User: How does this starting design sit on its target, a bacterial DUF1697 domain-containing protein?

Target: MKELREALEADGFAAVRTYIQSGNLVFDFPGPPETRIGELIEKNFGFSPWVLALSPEELRQAAAANPFRDDAGKTVHFFFLDREPETVNRDLAEELRAHSEQWALTGRVAYLRAPDGIGRSKLASKMDRVFPGTQITARNRNTVEKLLGMLPEETGPGGEPS

Starting binder: QRYLVLSFSFYPRDLEGKPPEERRKIVKKQLKFMKKLIKEADDEDADELGFEFRILANYYEQFGGDDGDEELRFFIDFVENQ

The predicted pose of the binder on its target:
């Protein structure tokens, strides 16, 4: 992340903050950031990732819609999809689901409660098949809450004149 | 100005329609990138990076990757020591 943060700062991304190594950045950028970040990663690291950018409001809405707020944060994962799925393979999800697991979909965010751990979860490992035609990335609830804490509590003190 | 929250997907996006050898090379580059991330990280991200790594490692092996690959062994050790 340090090398990526430095490349971003050199390319006009402002107030770049990072959280942990799973690819979480908070920053200010005047336009849609996904293409430019993908270009910088490819230039500096030699691969083409899918880049998901959320506005602060989108992240807050995802957190508010989480039905599993009472569980330990490492047992709850947010699966961010690149779009609302047109097809949800609920039969496959039930086949893969452990008895202890629960999941829900709201818009383009799926939530998985996996009290026995996500690393052994067949459902978690096959979420792309439950939501065919989508790209997916996952973060646990603790990470989402940390990122929320890194967002500005209000618009900046100087306002946003545009 | 606006603040944006960005998450990277480590799930392969550019694999569809490609032969297994090319898919394997793409996944290998992502594994090397994750290895650099792990070397800078120390703790609370371990479960998330470990999960993402398992997905990529499964793809790498599925595409004919070497079981003894250094990046795979590094991440297996990392995940098992969490």
């Amino acid at each position: 992340m340090k090398e990526l943060r430095e490349a971003l700062e050199a390319d006009g991304f402002a107030a770049v903050r990072t959280y942990i190594q799973s690819g979480n950045l908070v920053f200010d950028f005047p336009g849609p950031p996904e293409t430019r970040i993908g270009e910088l990663i490819e230039k500096n690291f030699g691969f083409s990732p899918w880049v998901l950018a959320l506005s602060p409001e989108e992240l807050r809405q995802a957190a508010a819609a989480n039905p599993f707020r009472d569980d330990a944060g490492k047992t709850v994962h947010f699966f961010f999809l690149d779009r609302e799925p047109e097809t949800v393979n609920r039969d496959l999800a039930e086949e893969l689901r452990a008895h202890s697991e629960q999941w829900a979909l709201t818009g383009r965010v799926a939530y998985l409660r996996a009290p026995d751990g996500i690393g052994r979860s067949k459902l978690a490992s096959k979420m792309d098949r439950v939501f065919p035609g989508t790209q997916i990335t996952a973060r646990n609830r603790n990470t989402v809450e940390k990122l929320l804490g890194m967002l500005p509590e209000e618009t900046g003190p100087g306002g946003e004149p545009s | 100005q606006r603040y944006l929250v960005l998450s990277f997907s480590f799930y392969p996006r550019d694999l569809e329609g490609k032969p297994p050898e090319e898919r394997r090379k793409i996944v290998k580059k992502q594994l090397k990138f994750m290895k650099k991330l792990i070397k800078e990280a120390d703790d609370e991200d371990a479960d998330e990076l470990g999960f993402e790594f398992r997905i990529l490692a499964n793809y790498y092996e599925q595409f004919g990757g070497d079981d003894g690959d250094e990046e795979l062994r590094f991440f297996i050790d990392f995940v098992e020591n969490q």

Reply: The binder's first strand pairs with target Leu52. Its first helix lies against target Phe45 and Phe47, and its second runs past Gln21, Arg139 and Ile118. All structures and binding effects here are computed rather than measured.

User: In which direction does F8E+R13L+R54Y push binding?

Reply: Downward, by prediction. Binder Phe8 originally nestles among target Leu4, Leu25 and Ile41, with Arg13 against target Trp50 and Arg54 against Gly119. The mutant has no reliable pose, though putting a charge in Phe8's greasy pocket is a plausible cause.

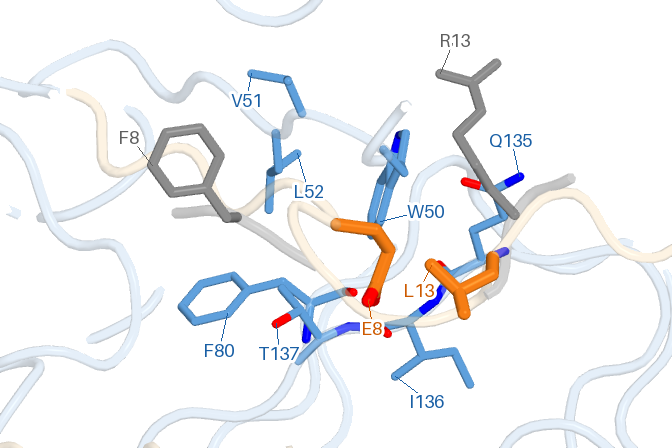
F8E and R13L overlaid on the earlier pose near target Trp50 and Ile136, with old side chains gray, new ones orange and target residues blue. These views use one predicted model apiece and draw its polar contacts as dashes; the text goes by what most predictions agree on, which may be fewer bonds.

User: Does Q1M+K36R+E48N tend to improve or spoil binding?

Reply: Neither, the predictions suggest. Binder Met1 settles against target Asp28, while Arg36 gives up the salt bridge to target Glu3. Binder Asn48 keeps hydrogen bonds to target Asn140 and Thr143 but loses Ser22. The start remains the working design.

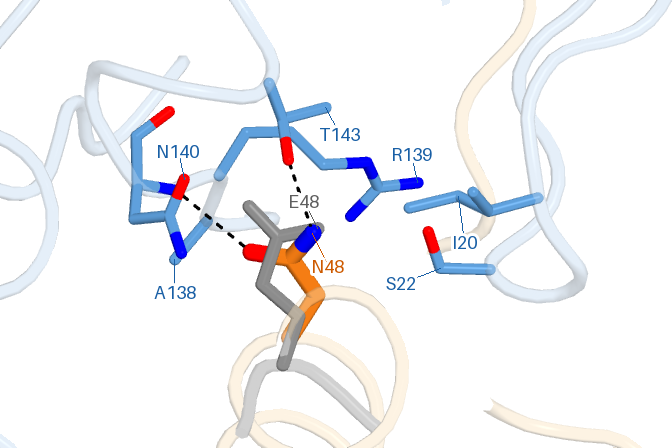
E48N beside target Ser22, Asn140 and Thr143.

User: True or false: Y3Q+L6I+K36N strengthens binding.

Reply: False; predicted binding is essentially unchanged. Binder position 6 leaves target Leu52 to pair with Leu25, and position 3 trades target Phe27 for Val26 and Asp28. Binder Asn36 loses the Glu3 bridge, which again seems dispensable.

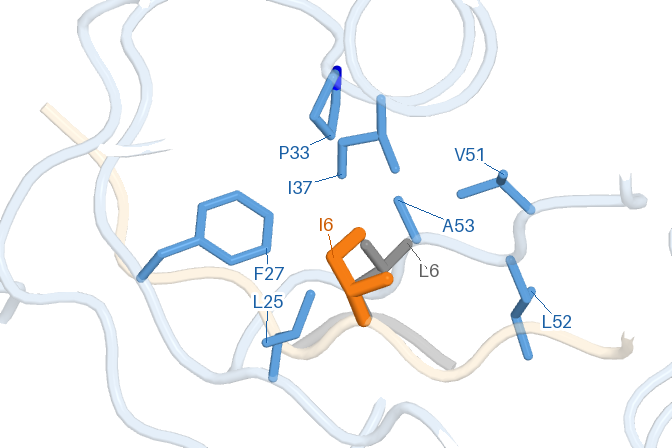
L6I among target Leu25, Phe27 and Ile37.

User: Should R2N+D47W+F51L be avoided?

Reply: Not necessarily; it is computed to be neutral. Binder position 2 stays peripheral. Binder Trp47 covers target Ile118 and Ala124, formerly Phe51's partners, while Leu51 meets target Phe79 and Ser125. One hydrophobic side chain may be compensating for another.

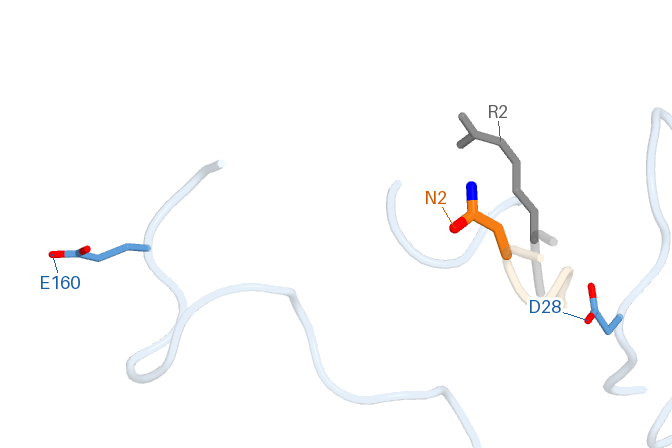
R2N with target Asp28 and Glu160.

User: Does binding get worse or better with Y3V+Y11N+D45A+E48D?

Reply: Better, the predictions say, so this becomes the working design. Binder Val3 adds backbone pairing with target Phe27, and Asn11 reaches target Trp50 and Gln135 where tyrosine had no lasting contact. Binder Ala45 loses a hydrogen bond to target Gln21, and Asp48 loses Ser22 but retains Asn140 and Thr143. Improved strand pairing may help, though no mutation is isolated.

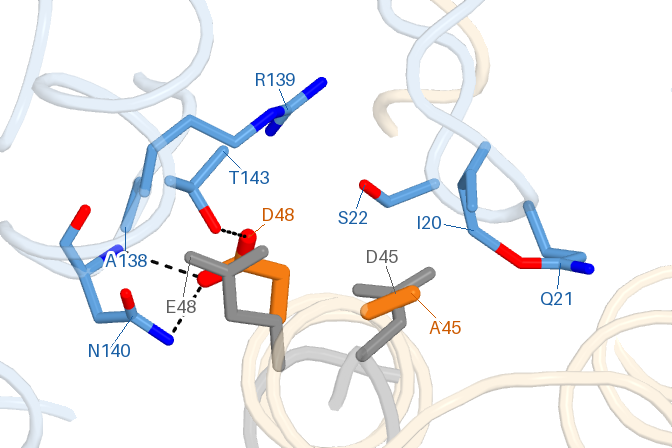
E48D and D45A near target Gln21, Arg139 and Thr143.

User: Which way does L4Y+L37D+D42E move binding?

Reply: Sharply downward in the predictions, with no dependable pose. In the working design, binder Leu4 sits among target Leu54, Leu59 and Leu147, where tyrosine may be too bulky. Binder Leu37 rests on target Gln21, and Asp42 only grazes the target.

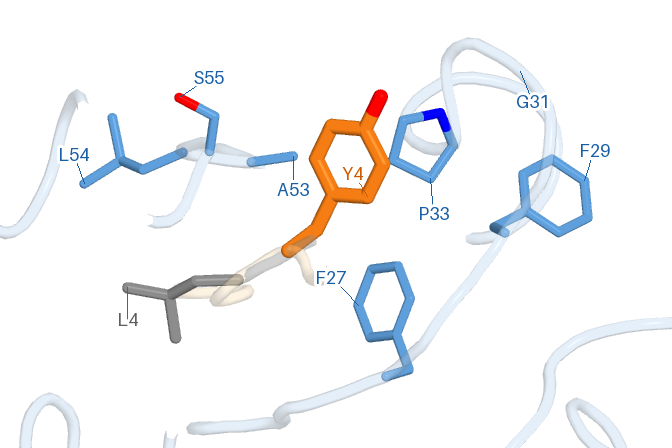
L4Y near target Phe27, Ala53 and Leu54.

User: Does V5M+S7D+E44D help or hurt?

Reply: It is predicted to help and becomes the working design. The pose shifts: binder Met5 pairs with target Leu52 instead of Leu25, its flexible side chain reaching Leu54 and Phe80. Binder Asp7 pairs with target Trp50 instead of Gly23 and hydrogen-bonds to Thr137. Binder Asp44 keeps its bonds to target Asn140 and Asn142 and adds a salt bridge to Lys146.

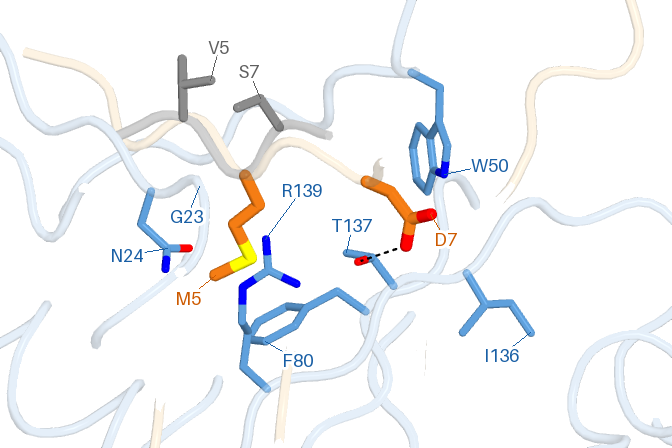
V5M and S7D beside target Trp50, Phe80 and Thr137.

User: True or false: L4Q+A41F+D48E improves binding.

Reply: False; predicted binding is much weaker, and the pose is uncertain. Binder Leu4 now faces target Leu25, Phe27 and Ile37, an oily setting that may reject glutamine. Phe41 also adds bulk near target Gln21, and Glu48 lengthens the acid beside target Thr143.

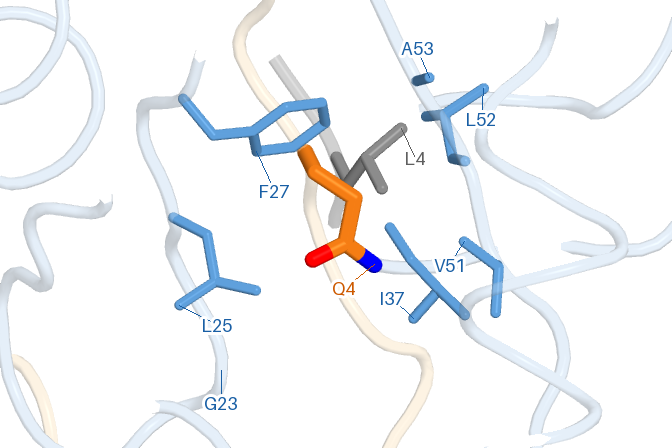
L4Q among target Leu25, Phe27 and Ile37.

User: Is L4A+L6M+D47Q one to avoid?

Reply: No, it boosts predicted binding and is carried forward. Binder Ala4 keeps its backbone pairing but relinquishes packing on target Leu25 and Ile37. Binder Met6 picks up both, plus target Leu4, suggesting that the smaller neighbor makes room for the longer one. Binder Gln47 keeps the bond to target Asn140 and swaps His77 for Lys74 and Ile118.

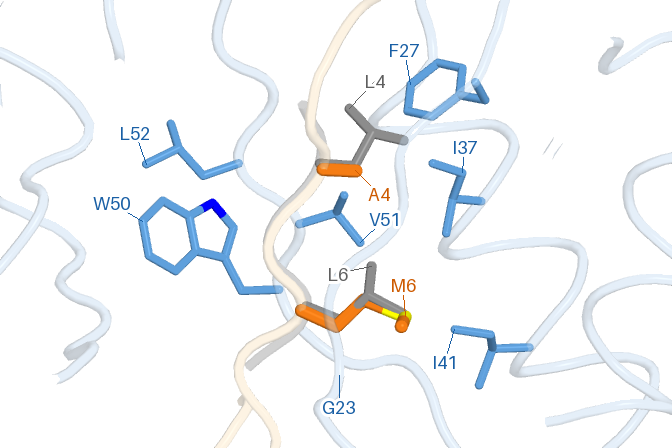
L6M and L4A near target Phe27, Ile37 and Ile41.

User: Is binding worse or better with F8L+Q30Y+D48E?

Reply: Much worse, by prediction. Binder Leu8 loses target Pro49 and gains Gly23, Tyr30 stays on target Phe47, and Glu48 regains target Ser22. Elsewhere, binder Met6 loses target Leu25 and Asp7 its bond to Thr137. These modest changes hardly explain so large a drop.

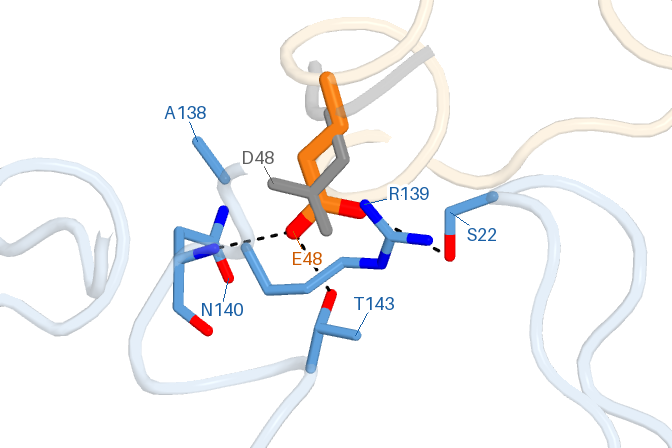
D48E beside target Ser22, Arg139 and Thr143.

User: In which direction does Q30R+A41F+D42Q take binding?

Reply: Steeply downward in the predictions, leaving no trustworthy pose. Binder Gln30 normally rests on target Phe47, while Asp42 bonds to target Tyr19 and makes a salt bridge with Lys146 that glutamine cannot. Phe41, near target Gln21, again accompanies a large loss, but is never tested alone.

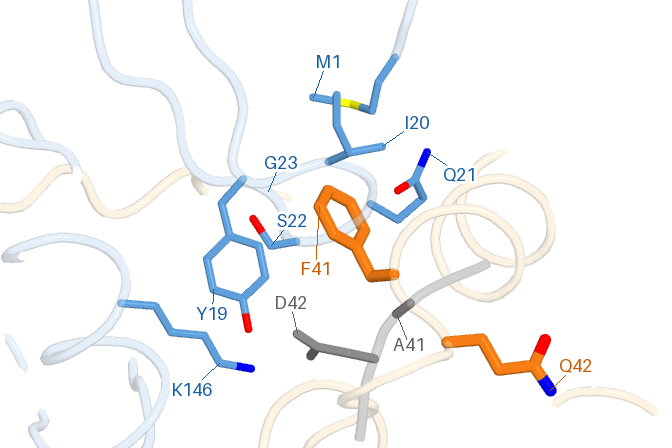
A41F and D42Q overlaid on the earlier pose near target Tyr19, Gln21 and Lys146.

User: Does Q1M+V3T+M5L improve or spoil binding?

Reply: Neither, as modelled, so the working design stays. Binder Met1 trades a hydrogen bond to target Arg17 for contact with Pro152. Binder Thr3 keeps its backbone pairing but loses target Leu151, and Leu5 reproduces methionine's contacts.

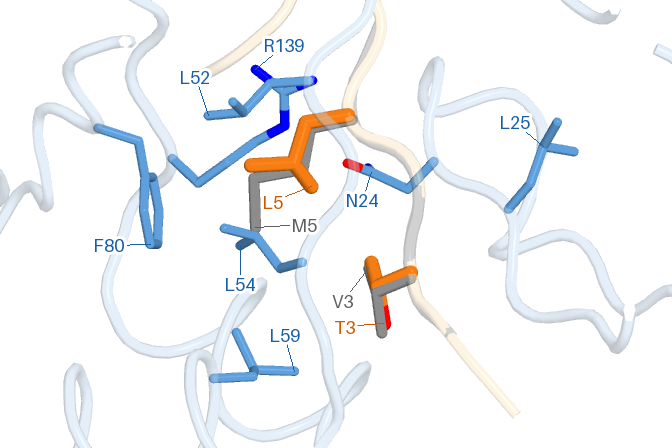
M5L and V3T near target Leu52, Leu54 and Phe80.

User: True or false: I26L+F33H+D44E+D48K strengthens binding.

Reply: False; computed binding is far weaker. Binder position 26 hardly participates either way, and His33 loses target Phe45. Binder Glu44 abandons the bonds to target Lys74, Lys146, Asn140 and Asn142. Binder Lys48 puts a positive charge beside target Arg139, probably causing repulsion.

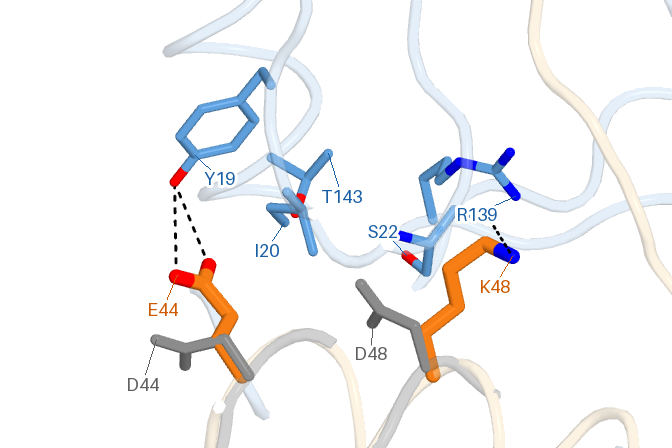
D44E and D48K near target Ser22, Arg139 and Thr143, with the old binder overlaid on the new pose.

User: Should R2N+A4N+M5L+E40Q be avoided?

Reply: Yes, predicted binding drops. Binder positions 2, 4 and 5 lose backbone pairing with target Phe27, Leu25 and Leu52, and Gln40 loosens from target Gln21. Since Leu5 was tolerated earlier, the asparagines are likelier suspects; that residue generally favors strands poorly.

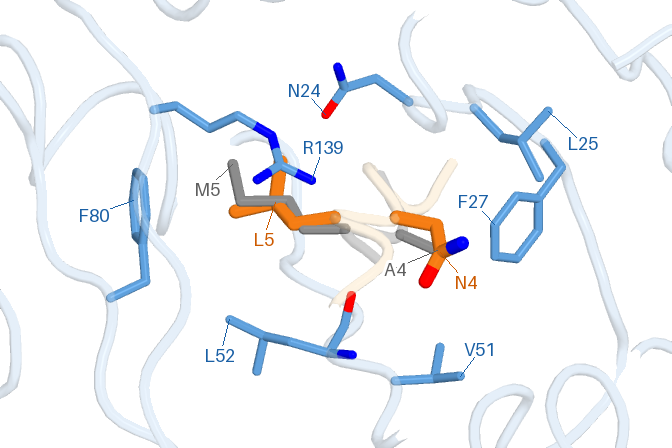
M5L and A4N beside target Leu25, Phe27 and Leu52.

User: Does binding get worse or better with D7N+A41E+L49M?

Reply: Far worse, the predictions indicate. Binder Asn7 stays paired with target Trp50 but hydrogen-bonds to Ile136 instead of Thr137. Binder Glu41 moves against target Gln21, and Met49 loses target Ser22. The contacts do not reveal which matters most.

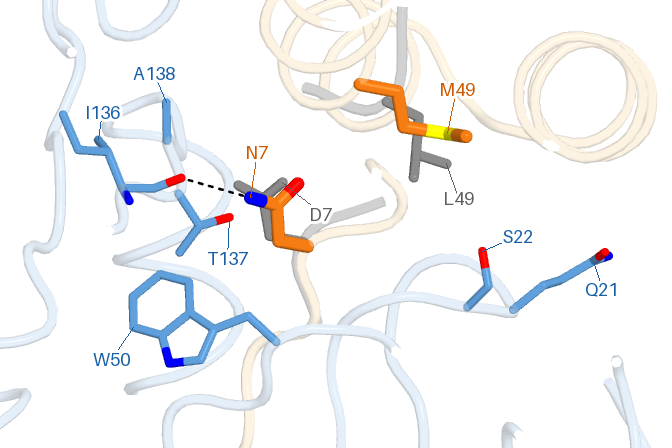
D7N and L49M near target Ser22, Trp50 and Thr137.

User: Which way does R13E+L37K+D44Y+F51V push binding?

Reply: Strongly downward, by prediction. Binder position 13 remains disengaged, Lys37 leaves target Met1, and the smaller Val51 loses target Ala124 and Ser125. Binder Tyr44 keeps only packing on target Asn142, forfeiting the bridges to Lys74 and Lys146, a plausible contributor.

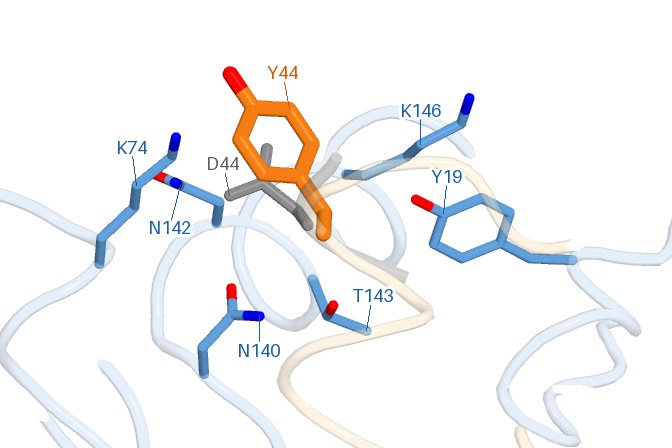
D44Y among target Lys74, Asn142 and Lys146.

User: Which design is best overall, and what does this target want?

Reply: The best combines Y3V+Y11N+D45A+E48D, V5M+S7D+E44D and L4A+L6M+D47Q. It has a confidently modelled interface and is predicted to bind far better than the start.

Final binder: QRVAMMDFSFNPRDLEGKPPEERRKIVKKQLKFMKKLIKEADDDAAQDLGFEFRILANYYEQFGGDDGDEELRFFIDFVENQ

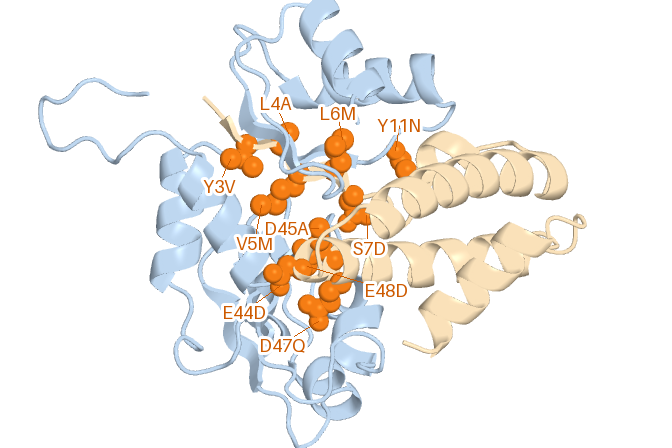
The final complex, with the target pale blue, the binder pale orange and side chains changed from the start as orange spheres.

The predictions favor a binder strand at positions 2 to 7, paired on both edges with the target's strands. It suits small Ala4 beside long, hydrophobic Met6, methionine or leucine at 5, and Asp7 bonding to target Thr137. Binder Phe8 and Phe33 cover target Phe47, while Phe51 covers target Phe79 and Ile118.

They also favor acids facing the target's basic surface: binder Asp42 and Asp44 toward Lys146, and Asp48 and Glu52 beside Arg139. They argue against polar or bulky residues at binder position 4, larger residues at 41, and replacing Asp44 or Asp48. Because the mutations come in groups, each single-position preference remains an inference.